Designing a minibinder for a Bacillus DUF98 protein

The target is a DUF98 domain-containing protein from the Bacillus cereus group, possibly just one domain of it. The site is a face of beta strands and the loops around it. Every structure here is a prediction, and every outcome is computed from those structures, with nothing measured.

Target sequence: MHIKEYELSSYGRLVTYTKSSMTELLEIYHNTIIKVNLIRQNTDLPILKVFNTKLPDYFLVREATLESEETGEIFLYAISIVFIEKFQKEVMEDLIKGVEPIGKILDKYKLDTSRKIENVNIYQEEGMAKHLQIGCEDKILGKTYTINSEKEPLFLISEFFPLKKLIE

Starting binder: QFSLEAAVALLFFMLESGNVSEVEAVEDFLDELEEEARRRGDEEEEEEIRDLKLVARPVKFFNEGKEQEEEEQ

This is the structural model for those sequences.
């Protein structure tokens, strides 16, 4: 399915194409505080130990939803890969804690980063629908992007939104 | 055919190199391995495979975008 088949609302276009902090956009647009609901996180993927060396923590994987602290409305479901070795210890520790949105951590430490949108597509998947608390046949907009510093990727993130909230 | 070790090595290679062409094959194989672990009742292995599948998903979506760019050129 292709994004061009849908007429995005003003909100839908902002969410889909912004290269700014998604957390900040959602807080401003919805006039609410965003809560991270951490579903799963792993910094030491046991299966990677098959390389017959002590594997460093090359990356962290995080599965979470972003939701309104006030109403409980779920705005997006996200899967984030963090190339954790590239961060100073204090930044790494905050990322590992998993309680703050990634965008707020980047702002807190004033990291000079840029975002590149790598893919925007339409999906229909029961697992995502369950995390978004929508119908299993409901369509989902997926946005995949990298966050980079000096052309080096620091994050690979996929964010998923109920499509019906993004169209006119 | 992938072994679990081969799937892990390939996924790591794809993340480090940016060459992600095999991600769908890895994802399909991880689905098979997860089902096998479930049938054996091996909950620890099932969870490990699920975490690896979680890593593969953004890589797959990145690859889809890369393929779309190549088709448009």
């Amino acid at each position: 399915m292709h994004i061009k088949e849908y007429e995005l609302s003003s909100y839908g276009r902002l969410v889909t194409y912004t290269k700014s902090s998604m957390t900040e956009l959602l807080e401003i647009y919805h006039n609410t505080i965003i809560k991270v609901n951490l579903i799963r996180q792993n910094t030491d993927l046991p299966i990677l130990k098959v390389f017959n060396t002590k594997l460093p923590d090359y990356f962290l994987v995080r599965e979470a939803t972003l939701e309104s602290e006030e109403t409980g409305e779920i705005f997006l479901y996200a899967i984030s890969i963090v190339f954790i070795e590239k961060f100073q210890k204090e930044v790494m520790e905050d990322l590992i804690k998993g309680v703050e949105p990634i965008g707020k951590i980047l702002d807190k430490y004033k990291l000079d980063t840029s975002r590149k949108i790598e893919n925007v597509n339409i999906y229909q998947e029961e697992g995502m629908a369950k995390h978004l608390q929508i119908g299993c046949e409901d369509k989902i907009l997926g946005k995949t992007y990298t966050i980079n510093s000096e052309k080096e990727p620091l994050f690979l993130i996929s964010e998923f939104f109920p499509l019906k909230k993004l169209i006119e | 055919q992938f072994s679990l070790e081969a799937a892990v090595a390939l996924l790591f290679f794809m993340l480090e190199s940016g060459n992600v062409s095999e991600v769908e094959a890895v994802e399909d194989f991880l689905d098979e391995l997860e089902e096998e672990a479930r049938r054996r009742g091996d909950e620890e292995e099932e969870e490990e495979i699920r975490d690896l599948k979680l890593v593969a998903r953004p890589v797959k979506f990145f690859n889809e975008g890369k393929e779309q760019e190549e088709e448009e050129q």

The 73-residue binder meets the target through its first and third helices. Each trial makes substitutions in the baseline, the best design so far.

1. What follows from Glu47Asp + Arg50Lys? In helix 3, Glu47 has no steady contact, while Arg50 lies against the target's Arg40 and makes a backbone hydrogen bond with it. The variant ranks higher and becomes the baseline. Asp47 now makes a backbone hydrogen bond with Arg40, and Lys50 hardly reaches it. Less crowding of positive charges may help, though neither substitution is tested alone.

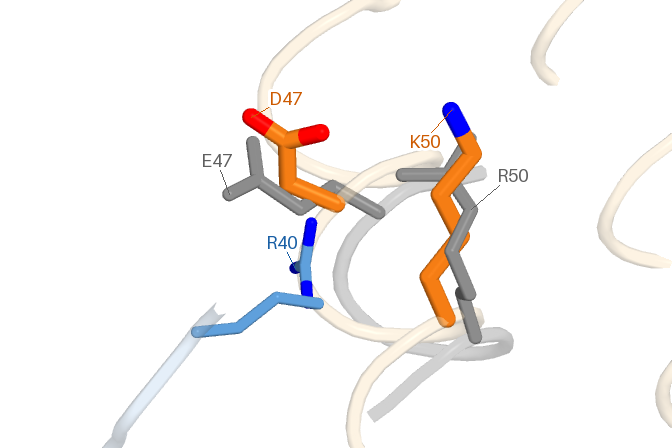
Arg50Lys + Glu47Asp beside target Arg40, with old side chains gray, new ones orange and target residues blue. Only one of the repeated predictions is pictured each time, with dashes for its possible hydrogen bonds; the text goes by what most predictions agree on, which may be fewer bonds.

2. How does Asp51Glu + Leu54Val fare? Asp51 forms a salt bridge with target Arg40 and a hydrogen bond with Asn42; Leu54 rests on target Arg40, Val61, Glu63 and Ile79. The pair is predicted to be strongly deleterious, with no reliable binding pose. A longer acid may misalign the polar bonds, or a shorter valine may leave a gap.

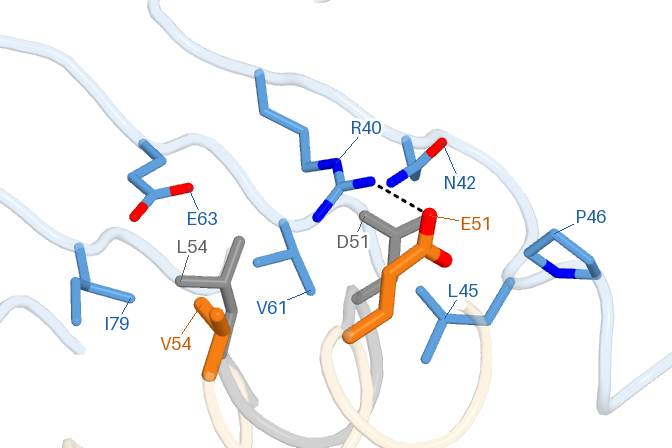
Asp51Glu + Leu54Val with target Arg40, Asn42, Val61, Glu63 and Ile79.

3. What about Leu54Phe + Pro58Val? One turn beyond Leu54 and its patch, Pro58 sits on the target's Ile79, Ile81, Leu156 and Ser158. This variant ranks far lower, and its placement is uncertain. Phenylalanine may be too bulky for leucine's space, but the valine could also be responsible.

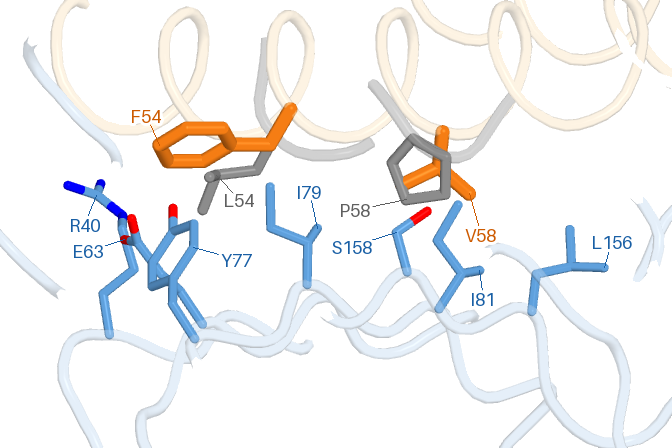
Leu54Phe + Pro58Val with target Arg40, Glu63, Ile79, Ile81 and Leu156.

4. What does Pro58Val do alone, replacing the ring that lies on those same target strands? It is expected to reduce affinity sharply. Val58 keeps target Ile79 and Ile81 but loses Leu156 and Ser158, and binder Glu64 loses its hydrogen bond to target Asn119. Removing proline may alter how this baseline's helix lies on the sheet.

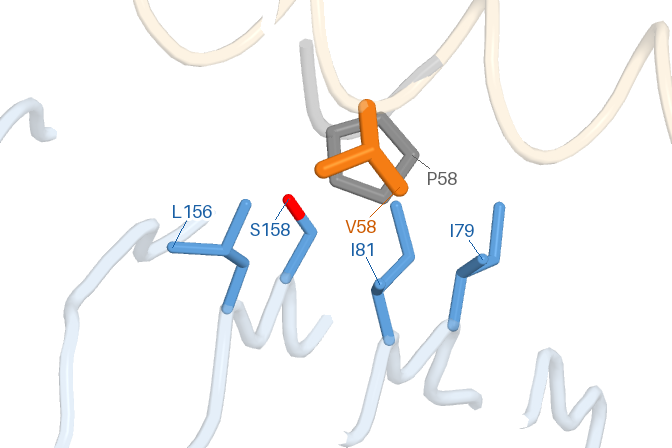
Pro58Val with target Ile79, Ile81, Leu156 and Ser158.

5. What comes of Phe12Lys + Phe13Leu + Gly65Asn? Phe12, in helix 1, nestles among the target's Ile47, Leu55, Phe59, Ile81 and Phe83. Binder Phe13 has no steady contact, and Gly65 grazes target Glu118 and Asn119. The set is predicted to be severely damaging, and no dependable pose emerges. A charge in Phe12's hydrophobic pocket is the likeliest cause.

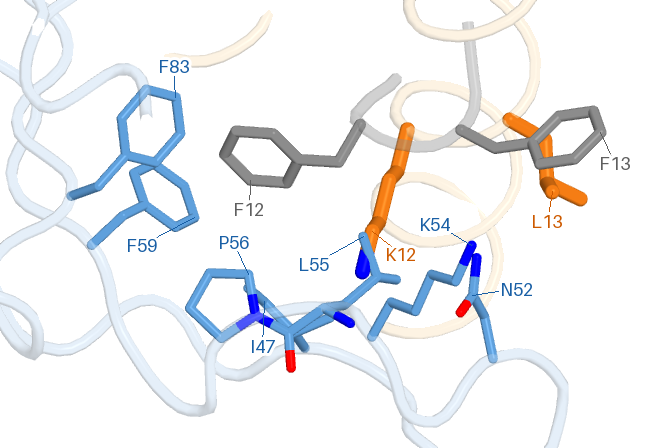
Phe12Lys + Phe13Leu, laid onto the earlier design's pose, near target Ile47, Leu55, Phe59 and Phe83.

6. How does the binder respond to Phe13Glu + Leu52Asp + Glu64Met? Phe13 is clear of the target, Leu52 brushes target Leu45, and Glu64 hydrogen-bonds to target Asn119, Asn121 and Tyr123. The variant underperforms heavily in silico and cannot be placed with confidence. Methionine cannot match those bonds, but swapping two hydrophobic residues for acids might also unsettle the binder's own fold.

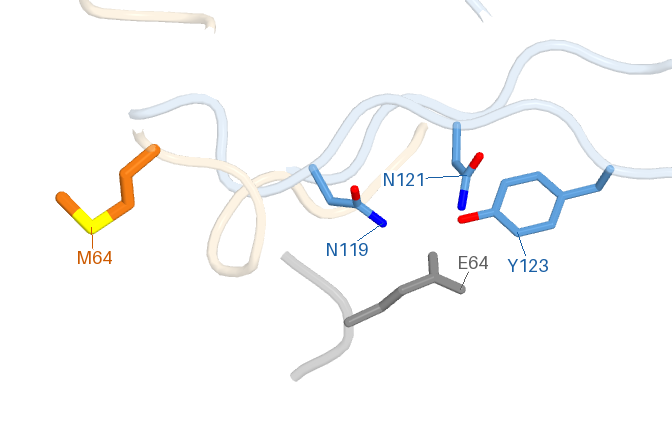
Glu64Met, laid onto the earlier design's pose, with target Asn119, Asn121 and Tyr123.

7. What is the effect of Pro58Ile + Val59Phe? Pro58 covers target Ile79, Ile81, Leu156 and Ser158, while Val59 only skims Ile81 and Leu156. The pair ranks lower. Ile58 spreads to target Ser80 and Ile157, and the new phenylalanine meets Ile81, but binder Val8 and Phe12 lose the target's Phe59. Extra bulk may be displacing helix 1.

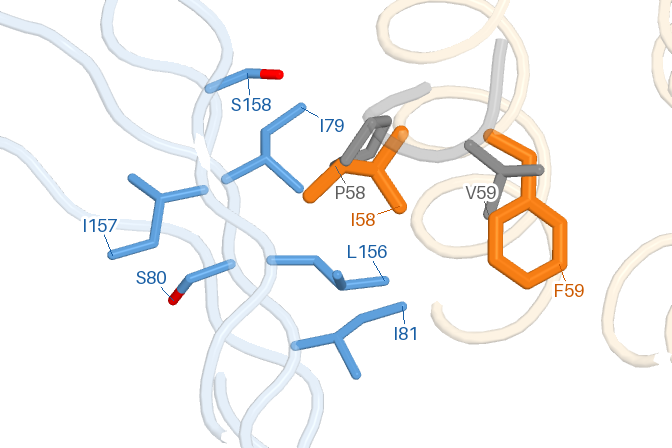
Pro58Ile + Val59Phe with target Ile79, Ser80, Ile81, Leu156 and Ile157.

8. Where does Asp47Trp + Asp51Gln lead? Both aspartates engage target Arg40, the first through a backbone hydrogen bond and the second through a salt bridge. The change is predicted to be highly deleterious, leaving no trustworthy pose. Removing both negative charges beside the arginine is a plausible cause, as is tryptophan's size.

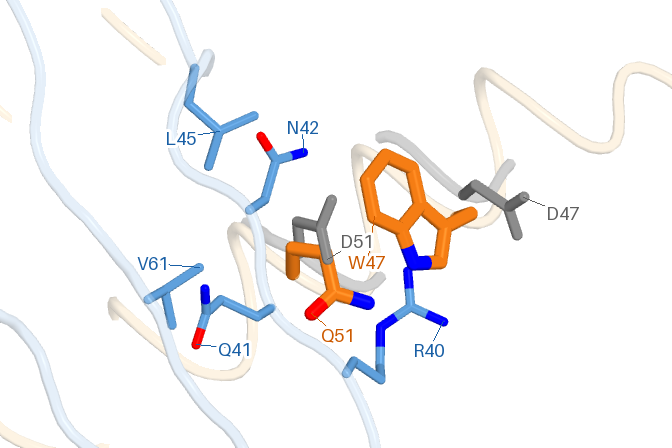
Asp47Trp + Asp51Gln, laid onto the earlier design's pose, near target Arg40, Asn42 and Leu45.

9. What happens with Ser21Lys + Pro58Val + Glu69Arg? Pro58 lies on the target's Ile79, Ile81, Leu156 and Ser158; neither Ser21, in helix 2, nor Glu69 has a steady partner. The combination is expected to enhance affinity, and all three substitutions are carried forward. Arg69 forms a salt bridge with target Glu118 and hydrogen-bonds to its backbone. Val58 touches Ile79 and Ile81, and Lys21 makes no lasting contact. Since valine alone ranks far lower, the new charge pair probably compensates, although it is not isolated.

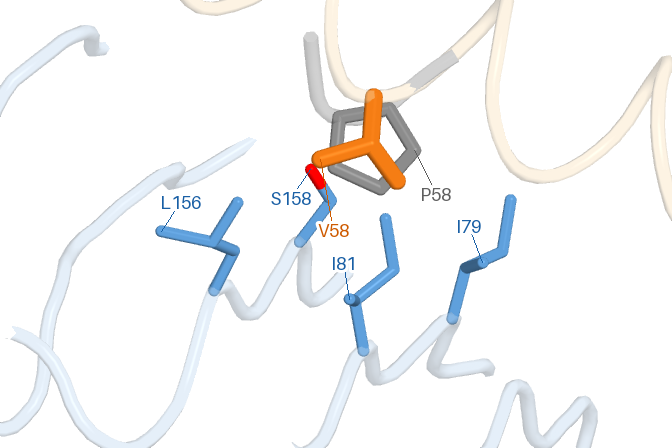
Pro58Val with target Ile79, Ile81, Leu156 and Ser158.

10. How does Glu5Met + Val55Trp + Phe61Leu compare? Glu5 touches target Pro46, and Val55 sits on target Phe59, Val61 and Ile81. Phe61 contacts target Tyr123, Met128, Thr144, Ser158 and Phe160, with a backbone hydrogen bond to Asn119. The variant ranks much lower. Met5 shifts to target Ile47 and Phe51, Trp55 loses target Val61, and Leu61 gives up Met128 and Ser158. Tryptophan may overfill valine's space, but the causes cannot be separated here.

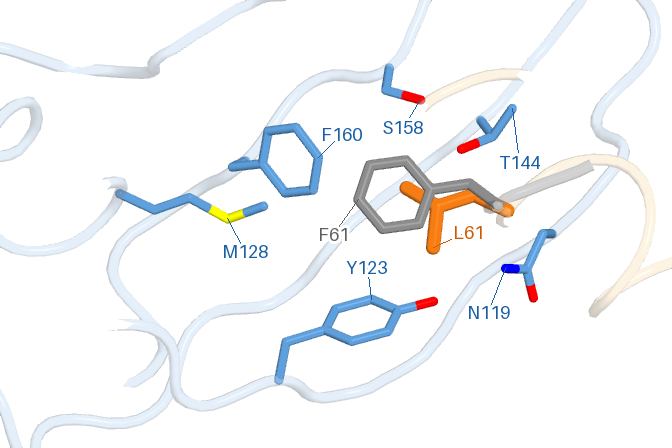
Phe61Leu with target Asn119, Tyr123, Met128, Thr144 and Phe160.

11. What does Glu64Leu do? In this baseline, Glu64 hydrogen-bonds to target Tyr123. The substitution is predicted to be neutral, and the baseline stays. Leu64 only grazes target Asn119, Asn121 and Tyr123, so the hydrogen bond appears dispensable.

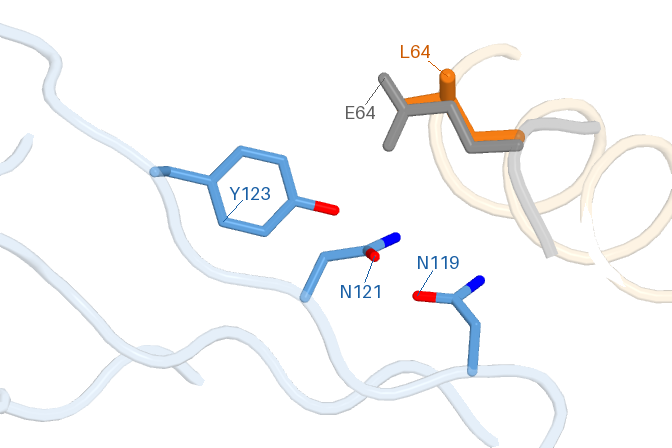
Glu64Leu with target Asn119, Asn121 and Tyr123.

12. And Ala9Lys + Glu16Arg + Glu64Asp? Ala9 fits against target Leu48 and Phe51, Glu16 has no steady contact, and Glu64 bonds to target Tyr123. Together they are expected to reduce affinity greatly. Asp64 keeps the hydrogen bond, which points suspicion at helix 1: Lys9 brings a charge against the target's hydrophobic Leu55, and Arg16 approaches the like charge of target Lys86.

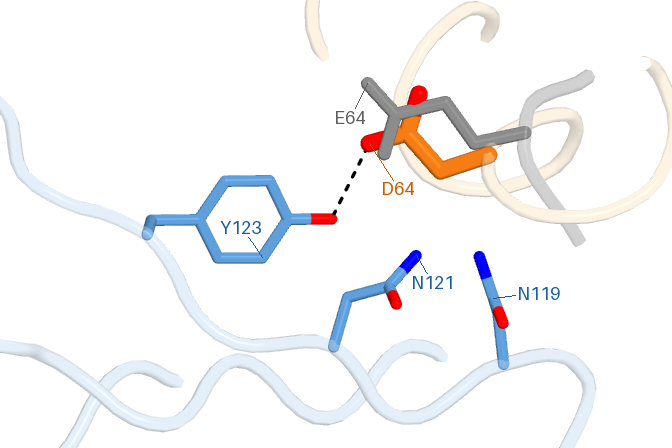
Glu64Asp with target Asn119, Asn121 and Tyr123.

13. Does Gln68Thr matter? Gln68 lightly touches target His2, Asn119, Val120 and Asn121. Threonine is predicted to be tolerated, with no clear gain, and is not kept. It rests on target Met1, and this peripheral position seems to contribute little either way.

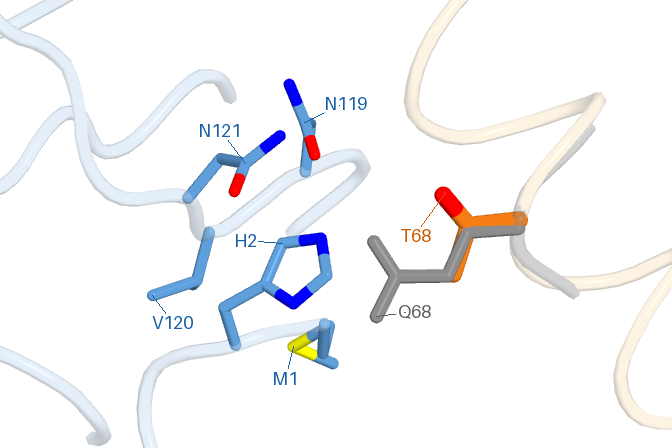
Gln68Thr with target Met1, His2, Asn119, Val120 and Asn121.

14. What does Phe61Leu do by itself, replacing the ring that spans target Tyr123, Met128, Thr144, Ser158 and Phe160? It outperforms the baseline in silico and takes its place. Leu61 retains Tyr123, Thr144, Phe160 and the backbone bond to Asn119. Binder Glu5 gains a backbone hydrogen bond with target Leu48, and binder Leu15 reaches target Leu156. The smaller side chain may let the binder settle better. The loss in trial 10 therefore seems to require Glu5Met, Val55Trp or both.

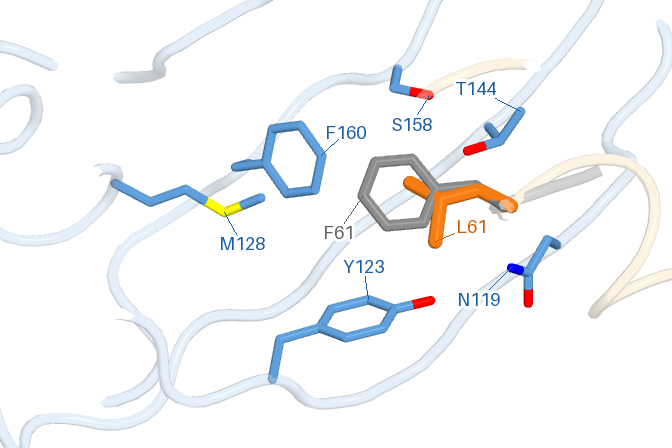
Phe61Leu with target Asn119, Tyr123, Met128, Thr144 and Phe160.

15. What results from Leu15Lys + Glu70Ala? Leu15 leans on target Leu156, and Glu70 has no steady partner. The pair is predicted to be deleterious. Lys15 still reaches Leu156, and Ala70 stays clear of the target. A charged side chain probably suits that hydrophobic neighbour less well, though the contacts alone do not show why.

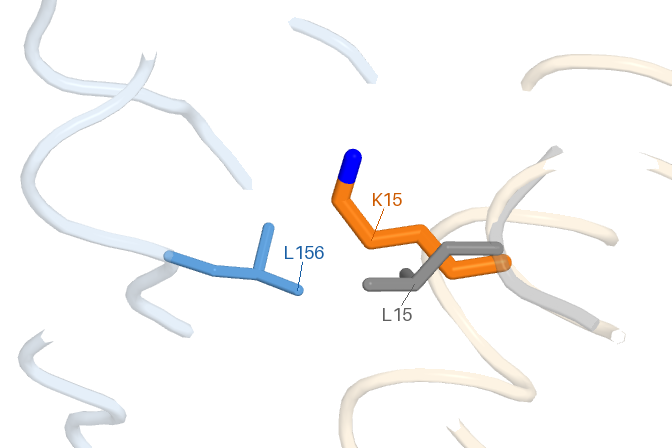
Leu15Lys beside target Leu156.

16. How does Met14Leu + Asp47Glu turn out? Met14 has no lasting target contact, and Asp47 makes a backbone hydrogen bond with target Arg40. The variant ranks about level, so the baseline stands. Leu14 stays off the target, while Glu47 keeps the bond and adds a salt bridge to Arg40. Either acid seems to serve here.

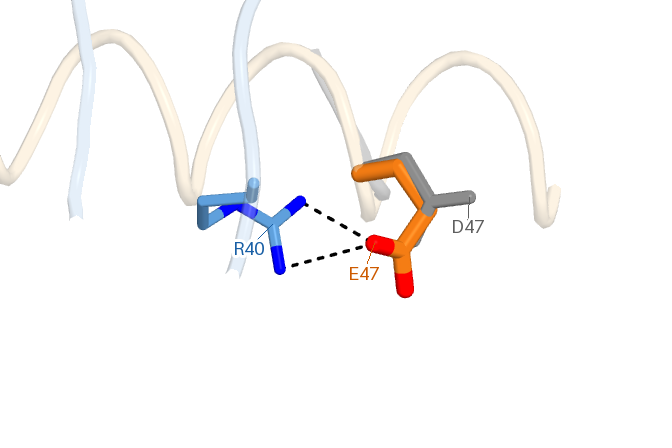
Asp47Glu beside target Arg40.

17. What about Ala9Val + Val55Met? Ala9 now skims target Ile47, Leu48, Phe51 and Leu55, and Val55 lies on target Val61 and Ile81. This pair underperforms in silico. Val9 presses on target Leu48, Phe51 and Leu55, Met55 trades target Val61 for Phe59, and binder Glu5 loses its backbone bond to target Leu48. Larger side chains may prop the surfaces apart.

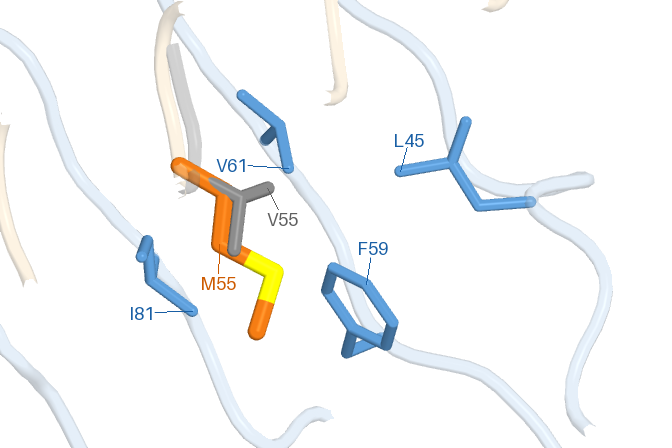
Val55Met with target Leu45, Phe59, Val61 and Ile81.

18. What follows from Leu15Lys + Leu54Asp + Arg57Tyr? Leu15 touches target Leu156, and Leu54 covers target Arg40, Val61, Glu63 and Ile79. Arg57 rests on target Ile79 and Met128 and forms a salt bridge with Glu125. The set is predicted to be very damaging. Lys15 leaves Leu156, Asp54 lands near the like charge of Glu63, and Tyr57 replaces the salt bridge with a hydrogen bond. Repulsion and lost hydrophobic cover probably both contribute.

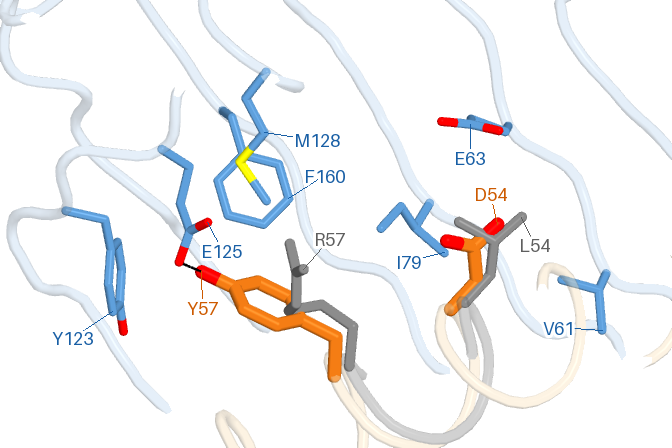
Leu54Asp + Arg57Tyr with target Val61, Glu63, Ile79, Glu125 and Met128.

The best design comes from trial 14 and carries Ser21Lys + Glu47Asp + Arg50Lys + Pro58Val + Phe61Leu + Glu69Arg. It ranks far higher than the starting binder, and its interface is predicted with confidence.

Final binder: QFSLEAAVALLFFMLESGNVKEVEAVEDFLDELEEEARRRGDEEEEDEIKDLKLVARVVKLFNEGKEQREEEQ

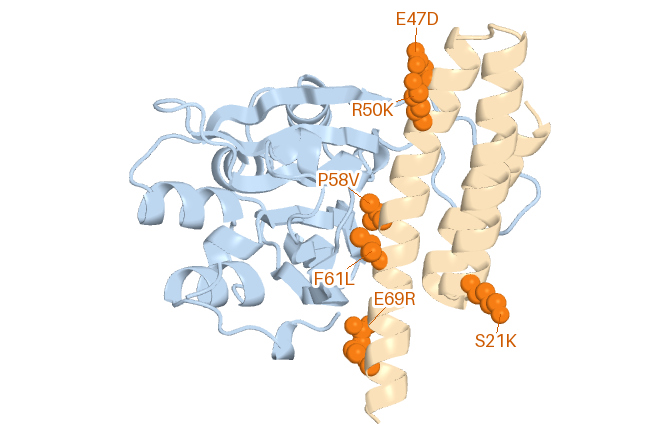
The final complex, with the target pale blue, the binder pale orange and side chains that differ from the start as orange spheres.

The predictions favor a closely fitted hydrophobic centre. Binder Leu54, Val55 and Val58 cover the strands around target Val61, Ile79 and Ile81, and Leu61 outranks phenylalanine against target Tyr123, Thr144 and Phe160. From helix 1, Phe12 fills the pocket by target Phe59 and Phe83, Val8 meets target Ile47, and Leu15 meets target Leu156. Valine at position 58 depends on context, succeeding only alongside Lys21 and Arg69.

Around that centre, the predictions favor complementary charges: binder Asp51 and an acid at position 47 by target Arg40, binder Arg57 by target Glu125, and binder Arg69 by target Glu118. Binder positions 64 and 68 appear more forgiving. Although most of the evidence comes from combined substitutions, the predictions argue against extra bulk at binder positions 9, 54 and 55, charges at 9, 12, 15 and 54, and like charges facing each other across the interface.